# Editing a nanobody against a bacterial SWIM-type domain-containing protein

The target was a bacterial SWIM-type domain-containing protein.

Target sequence: MISKIQKAKEYASEPHRIQFKQFTVQFDGIHDGHTVTYNEGQWHCDCHYFEGHGICSHTMAMERVLGVMLPEREQETP

Starting nanobody, numbered sequentially: EVQLVESGGGVVQPGGSLRLSCVASRIISSTNAMAWYRQTPGNQRDWLATIMGRGSTNYADSVKGRFTVSRDNAKNTVYLQMNSLRPEDTALYYCRDYDNDYWGQGTLVTVSS

Computed backbone of the complex, before any changes:
């Protein structure tokens, strides 16, 4: 029988089983730290660049780090 | 090098709709973030909408509920659906590839009766 520890090791190698829904992180940037949030497909960062562009190096980096653990979002209709 | 070509602009009456397309000359990876901006004469480019490689979106307050950005990665294309158009939406519309910091040449949208 597979032990809890062995199952945990197997799950840890299968990131596609994980779907992040909502989280908040502290992102320690080169010059300043920032709070980055994700909520059901909505990114936010408290940096000034994000305010004016809806994207920043912090949110782009988080997408790359998390990869498949962020659910693919289908197109929204207004 | 990436070339981005916007299309779908034109003249439309207030309250009308248009769909803009932005086609990339290279395969856009699922990690590429793309955005739409617009520019009126004498002003800097204004951000409108962003779509991340996995489909997350953000919108400027001025277009929320009226504009929708979407992507079709199989076609290397990003779209901007613009509804309930107003005369103040008249501008040159650009798409931008954030991963390579490229811009398209723009497509003109004129909202006039």
């Amino acid at each position: 029988m597979i032990s809890k520890i062995q199952k945990a090791k197997e799950y840890a190698s299968e990131p596609h089983r994980i779907q992040f829904k909502q989280f908040t992180v502290q992102f320690d940037g080169i010059h300043d730290g920032h709070t980055v949030t994700y909520n059901e497909g909505q990114w936010h960062c408290d940096c000034h660049y994000f305010e004016g562009h809806g994207i920043c190096s912090h949110t782009m980096a988080m997408e790359r780090v998390l990869g498949v653990m962020l659910p693919e979002r289908e197109q929204e209709t207004p | 090098e990436v070339q981005l070509v916007e299309s779908g602009g034109g003249v439309v009456q207030p309250g009308g709709s248009l769909r803009l397309s932005c086609v990339a000359s290279r395969i856009i990876s699922s990690t590429n973030a793309m955005a739409w901006y617009r520019q009126t004469p004498g002003n800097q480019r204004d951000w409108l909408a962003t779509i991340m490689g996995r489909g997350s979106t953000n919108y400027a307050d001025s277009v929320k509920g009226r504009f929708t950005v979407s992507r079709d990665n199989a076609k290397n294309t990003v779209y901007l659906q613009m509804n309930s158009l107003r005369p103040e939406d008249t501008a040159l519309y650009y798409c931008r590839d954030y991963d390579n910091d490229y811009w398209g040449q723009g497509t003109l949208v004129t909202v006039s009766s």

None of these binders was made or assayed; all structures and binding effects are predictions.

## 1. Thr50Leu and Asn58Ser

Predicted binding by the Thr50Leu/Asn58Ser mutant trailed far behind that of the starting design, which remained the running best. In the binder's CDR2 loop, Leu50 still touched target Ile55 but lacked threonine's hydroxyl and its hydrogen bond to the His53 backbone. Ser58 bonded to the target backbone at Gly54 instead of Trp43. Either change could have been costly.

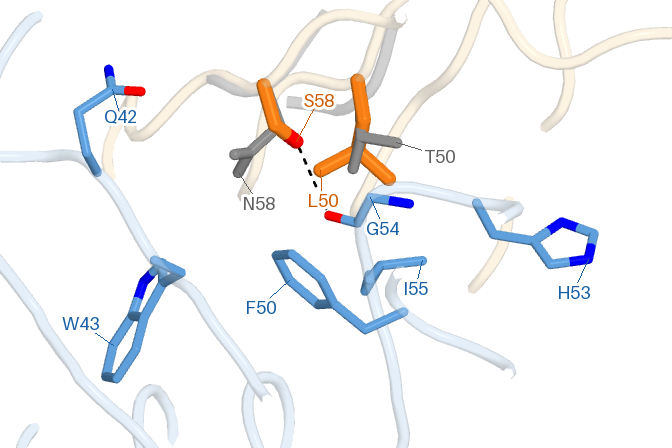
Thr50Leu and Asn58Ser, with old side chains in gray, new ones in orange, and target residues, including Trp43, His53, Gly54 and Ile55, in blue. Here and below, any dashes link polar atoms that lie close in one sampled model; a bond that most other predictions lack is treated as absent in the text.

## 2. Thr50Phe

Next to the running best, the Thr50Phe mutant was predicted to bind far worse. It could not be placed reliably, so its contacts were unknown. A phenyl ring may have been too bulky for the space beside target His53 and Ile55.

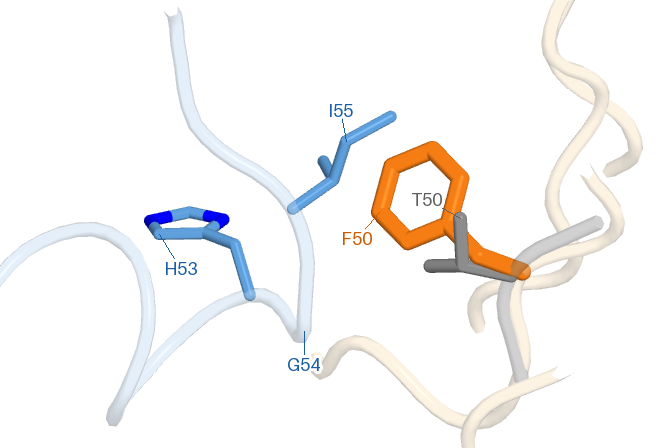
Thr50Phe beside target His53, Gly54 and Ile55.

## 3. Arg96Ile and Tyr98Asn

After the CDR3 edits Arg96Ile and Tyr98Asn, the modelled interface was plausibly less stable. Ile96 could not replace arginine's hydrogen bond to target Tyr49. Asn98 still met target Ile55 but lost tyrosine's packing against Tyr49 and its hydrogen bond to His53. The two effects could not be separated.

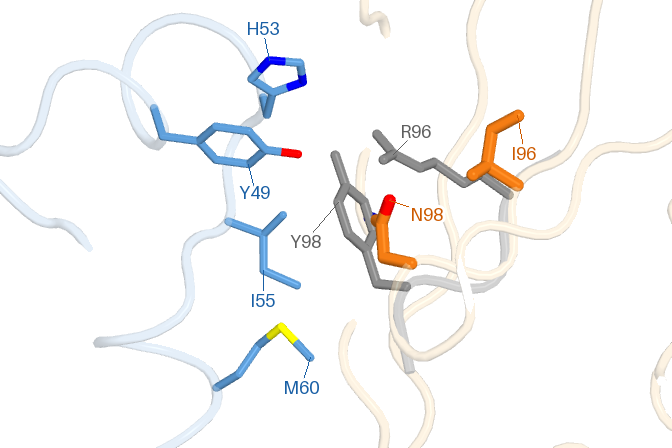
Arg96Ile and Tyr98Asn near target Tyr49, His53 and Ile55.

## 4. Asn58Val

The Asn58Val mutant was computed to bind more weakly than the running best. Valine lay against target Phe50 and Gly54 but could not reproduce asparagine's hydrogen bond to the Trp43 backbone. The added nonpolar contact apparently did not compensate.

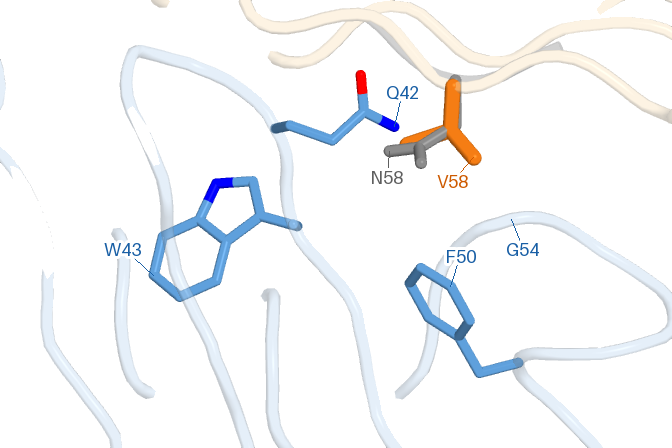
Asn58Val with target Trp43, Phe50 and Gly54.

## 5. Tyr98Ser

Tyr98Ser pushed predicted binding downward. Tyrosine had rested against target Tyr49 and Ile55 while hydrogen-bonding to His53. Serine, probably too short to span this patch, only grazed Ile55.

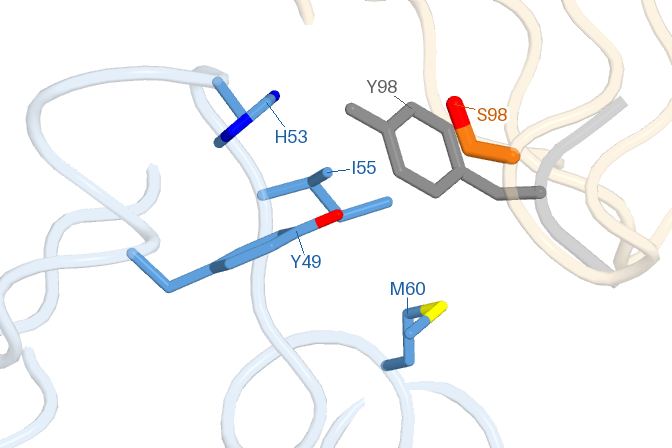
Tyr98Ser facing target Tyr49, His53 and Ile55.

## 6. Tyr98Gln

Computed binding by the Tyr98Gln mutant fell short of that of the running best. Glutamine reached target Ile55, but the contacts with Tyr49 and His53 were gone. A flexible polar amide seemed a poor match for this largely hydrophobic surface.

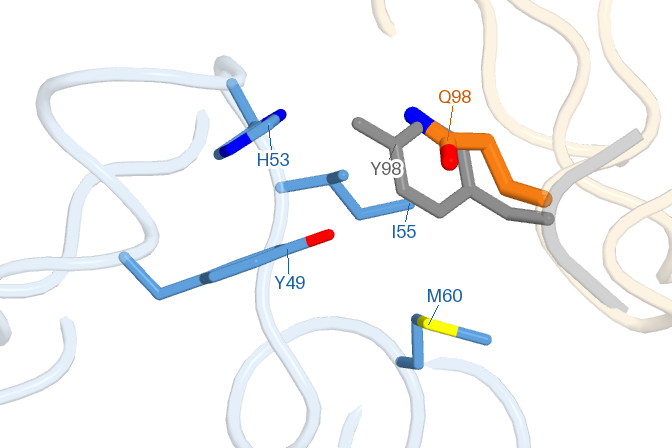
Tyr98Gln facing target Tyr49, His53 and Ile55.

## 7. Arg54Asn

Compared with the running best, the Arg54Asn mutant was expected to bind much worse. This CDR2 arginine had formed a salt bridge with target Glu72 and hydrogen bonds to the backbone of Gly67 and Leu70. Asparagine's lack of charge and reach offered a likely explanation, although no dependable structure emerged to confirm it.

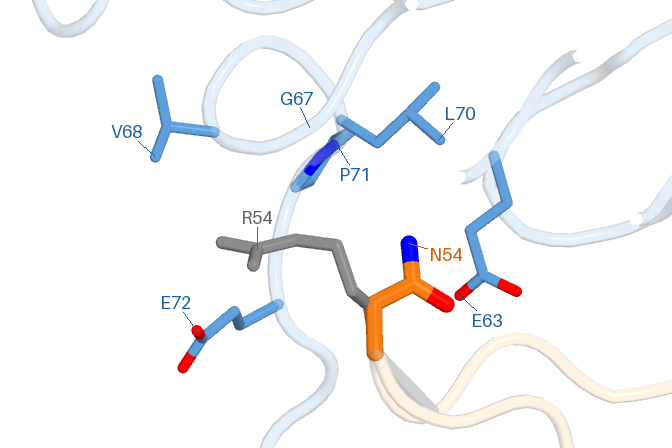
Arg54Asn near target Gly67, Leu70 and Glu72.

## 8. Thr31Ile and Gly55Pro

With Thr31Ile and Gly55Pro, the predicted interface was plausibly more stable, and this mutant became the running best. Binder position 31, in CDR1, made no lasting target contact before or after. In CDR2, glycine had only brushed target Arg73, whereas proline packed against both Arg73 and Gln75. Binder Arg54 also shifted its packing from target Gly67 to Leu70 and Pro71. Proline may have stiffened the loop as well as adding surface, but neither edit was tried alone.

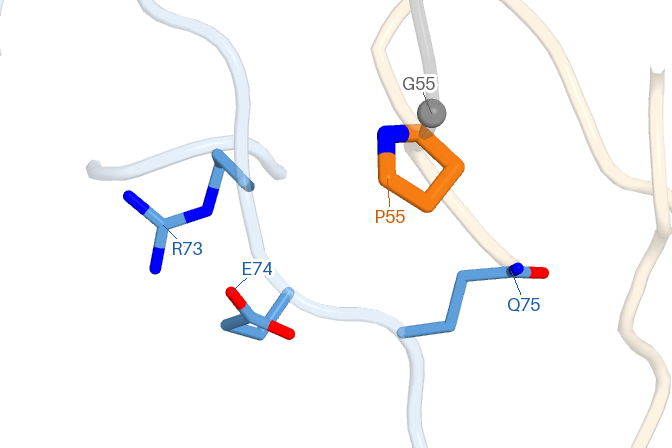
Gly55Pro beside target Arg73, Glu74 and Gln75.

## 9. Ile51Leu and Arg54Asp

Together, Ile51Leu and Arg54Asp lowered predicted binding relative to the new running best. Leu51 gave up only a marginal contact with target Gln75. Asp54 touched target Arg73 but lost arginine's hydrogen bonds and its salt bridge to Glu72. Placing a negative charge near that glutamate plausibly contributed, though the pairing left this uncertain.

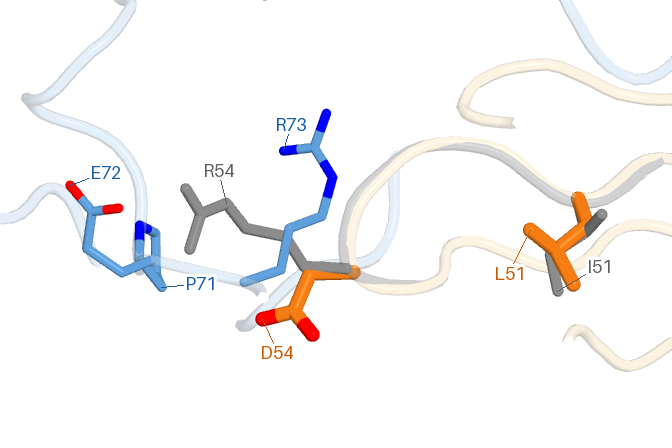
Ile51Leu and Arg54Asp near target Pro71, Glu72 and Arg73, with the old binder superimposed on the new pose.

## 10. Asn58Pro

Modelled binding by the Asn58Pro mutant fell far below that of the running best, in which Asn58 lay against target Gly54. The mutant's placement was too uncertain to interpret. Proline, which restricts the backbone and removes its amide hydrogen, may have distorted this end of CDR2.

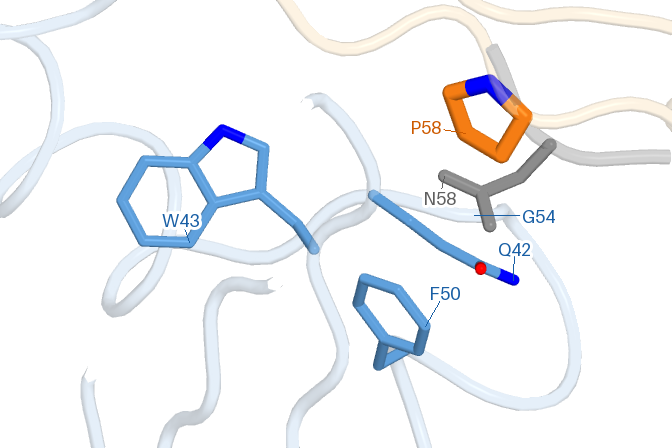
Asn58Pro with target Trp43, Phe50 and Gly54.

## 11. Thr50Lys

Against the running best, the Thr50Lys mutant was predicted to bind far worse. Lysine kept contact with target Ile55 but bonded to the backbone of Gly54 instead of His53. Binder Arg54 and Ser56 also lost hydrogen bonds to the target backbone, suggesting that the long, charged side chain unsettled the surrounding loop.

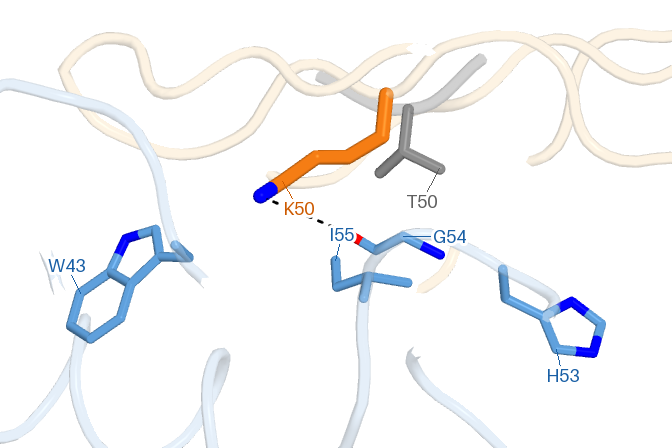
Thr50Lys beside target His53, Gly54 and Ile55.

## 12. Gly53Tyr and Tyr98Trp

The computed interface after Gly53Tyr and Tyr98Trp was plausibly less stable. In CDR2, Tyr53 added packing against target Glu63. Trp98 covered target Tyr49, His53 and Ile55, but lost the hydrogen bonds to Tyr49 and His53 and the Met60 contact that tyrosine made in the running best. The extra aromatic surface apparently did not repay the losses.

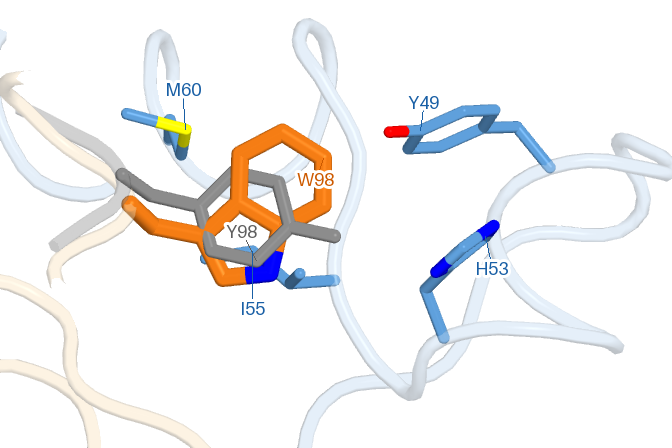
Tyr98Trp among target Tyr49, His53, Ile55 and Met60.

## 13. Ser56Thr

The Ser56Thr mutant was predicted to bind more strongly than the running best, and replaced it. In CDR2, serine had touched target Trp43 and bonded to the backbone of Gly41 and Trp43. Threonine packed against target Tyr38, Gly41 and Trp43 and hydrogen-bonded to Trp43 and Glu63, while binder Thr57 gained a backbone bond to target Gly41. The added methyl group probably filled space beside the aromatic rings without sacrificing a useful hydroxyl.

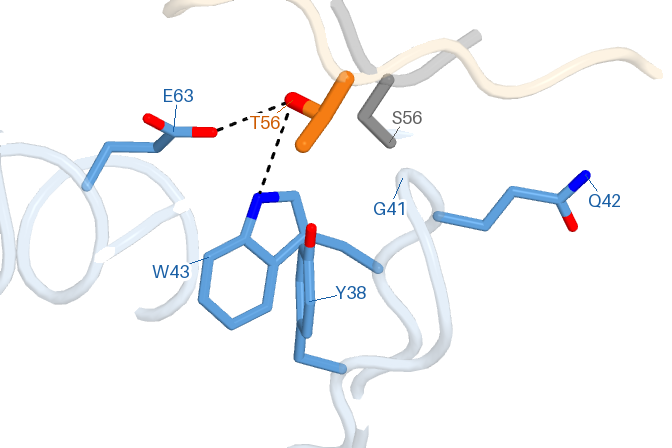
Ser56Thr among target Tyr38, Gly41, Trp43 and Glu63.

## 14. Thr57Gln and Tyr98Leu

Thr57Gln with Tyr98Leu drove predicted binding sharply downward. Gln57 kept the backbone bond to target Gly41 and added contacts with Gln75 and Glu76. Of tyrosine's partners, Leu98 retained only target Ile55. Hydrogen bonds from binder Thr56 to target Trp43 and from binder Arg96 to target Tyr49 also disappeared. Neither edit could be singled out as the cause.

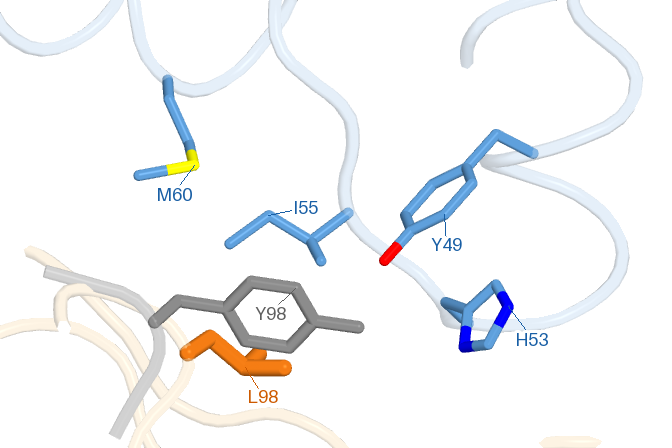
Tyr98Leu among target Tyr49, His53, Ile55 and Met60.

## 15. Tyr98Val

Predicted binding by the Tyr98Val mutant resembled that of the running best, and the edit was not carried forward. Valine touched only target Ile55, losing Tyr49, His53 and Met60, while binder Ile31 gained contact with target Arg64. The contacts did not readily explain why these losses cost so little.

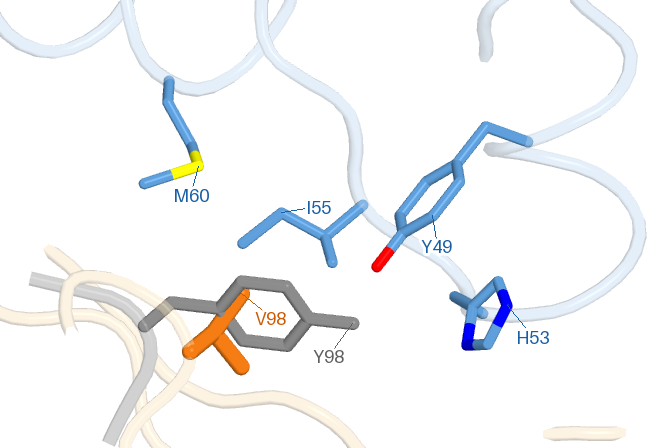
Tyr98Val among target Tyr49, His53, Ile55 and Met60.

## 16. Gly53Tyr and Tyr98Ser

Next to the running best, the Gly53Tyr/Tyr98Ser mutant was computed to bind far worse. The backbone of binder Tyr53 bonded to target Glu63, but Ser98 scarcely reached target Ile55, and binder Thr56 lost its packing against target Tyr38. Tyr98Ser had been unfavorable alone in the starting design; the bulk of Tyr53 may have added to the penalty.

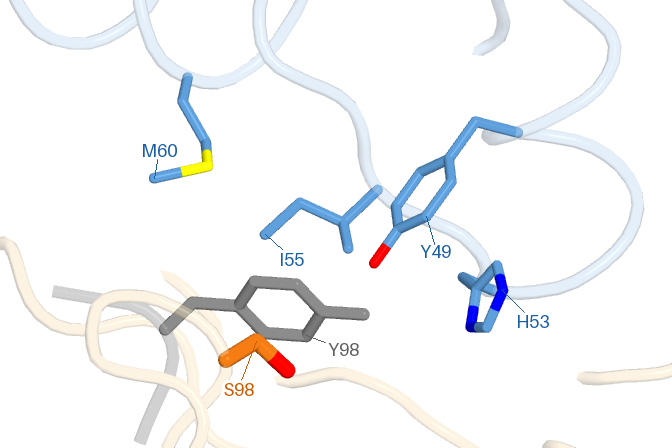
Tyr98Ser among target Tyr49, His53, Ile55 and Met60.

## The final design and what the target wants

The best design carried Thr31Ile, Gly55Pro and Ser56Thr. It was predicted to bind better than the starting nanobody, with a confidently modelled interface.

Final sequence: EVQLVESGGGVVQPGGSLRLSCVASRIISSINAMAWYRQTPGNQRDWLATIMGRPTTNYADSVKGRFTVSRDNAKNTVYLQMNSLRPEDTALYYCRDYDNDYWGQGTLVTVSS

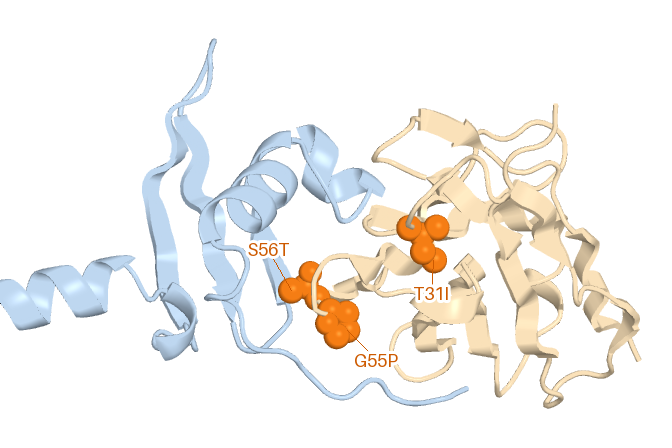
The final complex, with the target pale blue, the binder pale orange and the side chains changed from the start as orange spheres.

The predictions favor an interface centered on CDR2: a small, hydrogen-bonding threonine at binder position 50, a long, positive arginine at 54 facing target Glu72, threonine at 56 beside target Tyr38 and Trp43, and asparagine at 58. Proline at 55 was favored in company with Ile31. In CDR3, Arg96 and Tyr98 engaged target Tyr49, although compact, hydrophobic valine served about equally well at 98.

Other contacts were never probed by edits. Binder Met52 lay against target Trp43, Ile55 and Met60, the framework aromatics Tyr37 and Trp47 held target His53, and binder Asp99 paired with target Arg64.

The predictions argue against larger side chains at binder position 50, shortening or reversing the charge of Arg54, valine or proline at 58, and serine or glutamine at 98.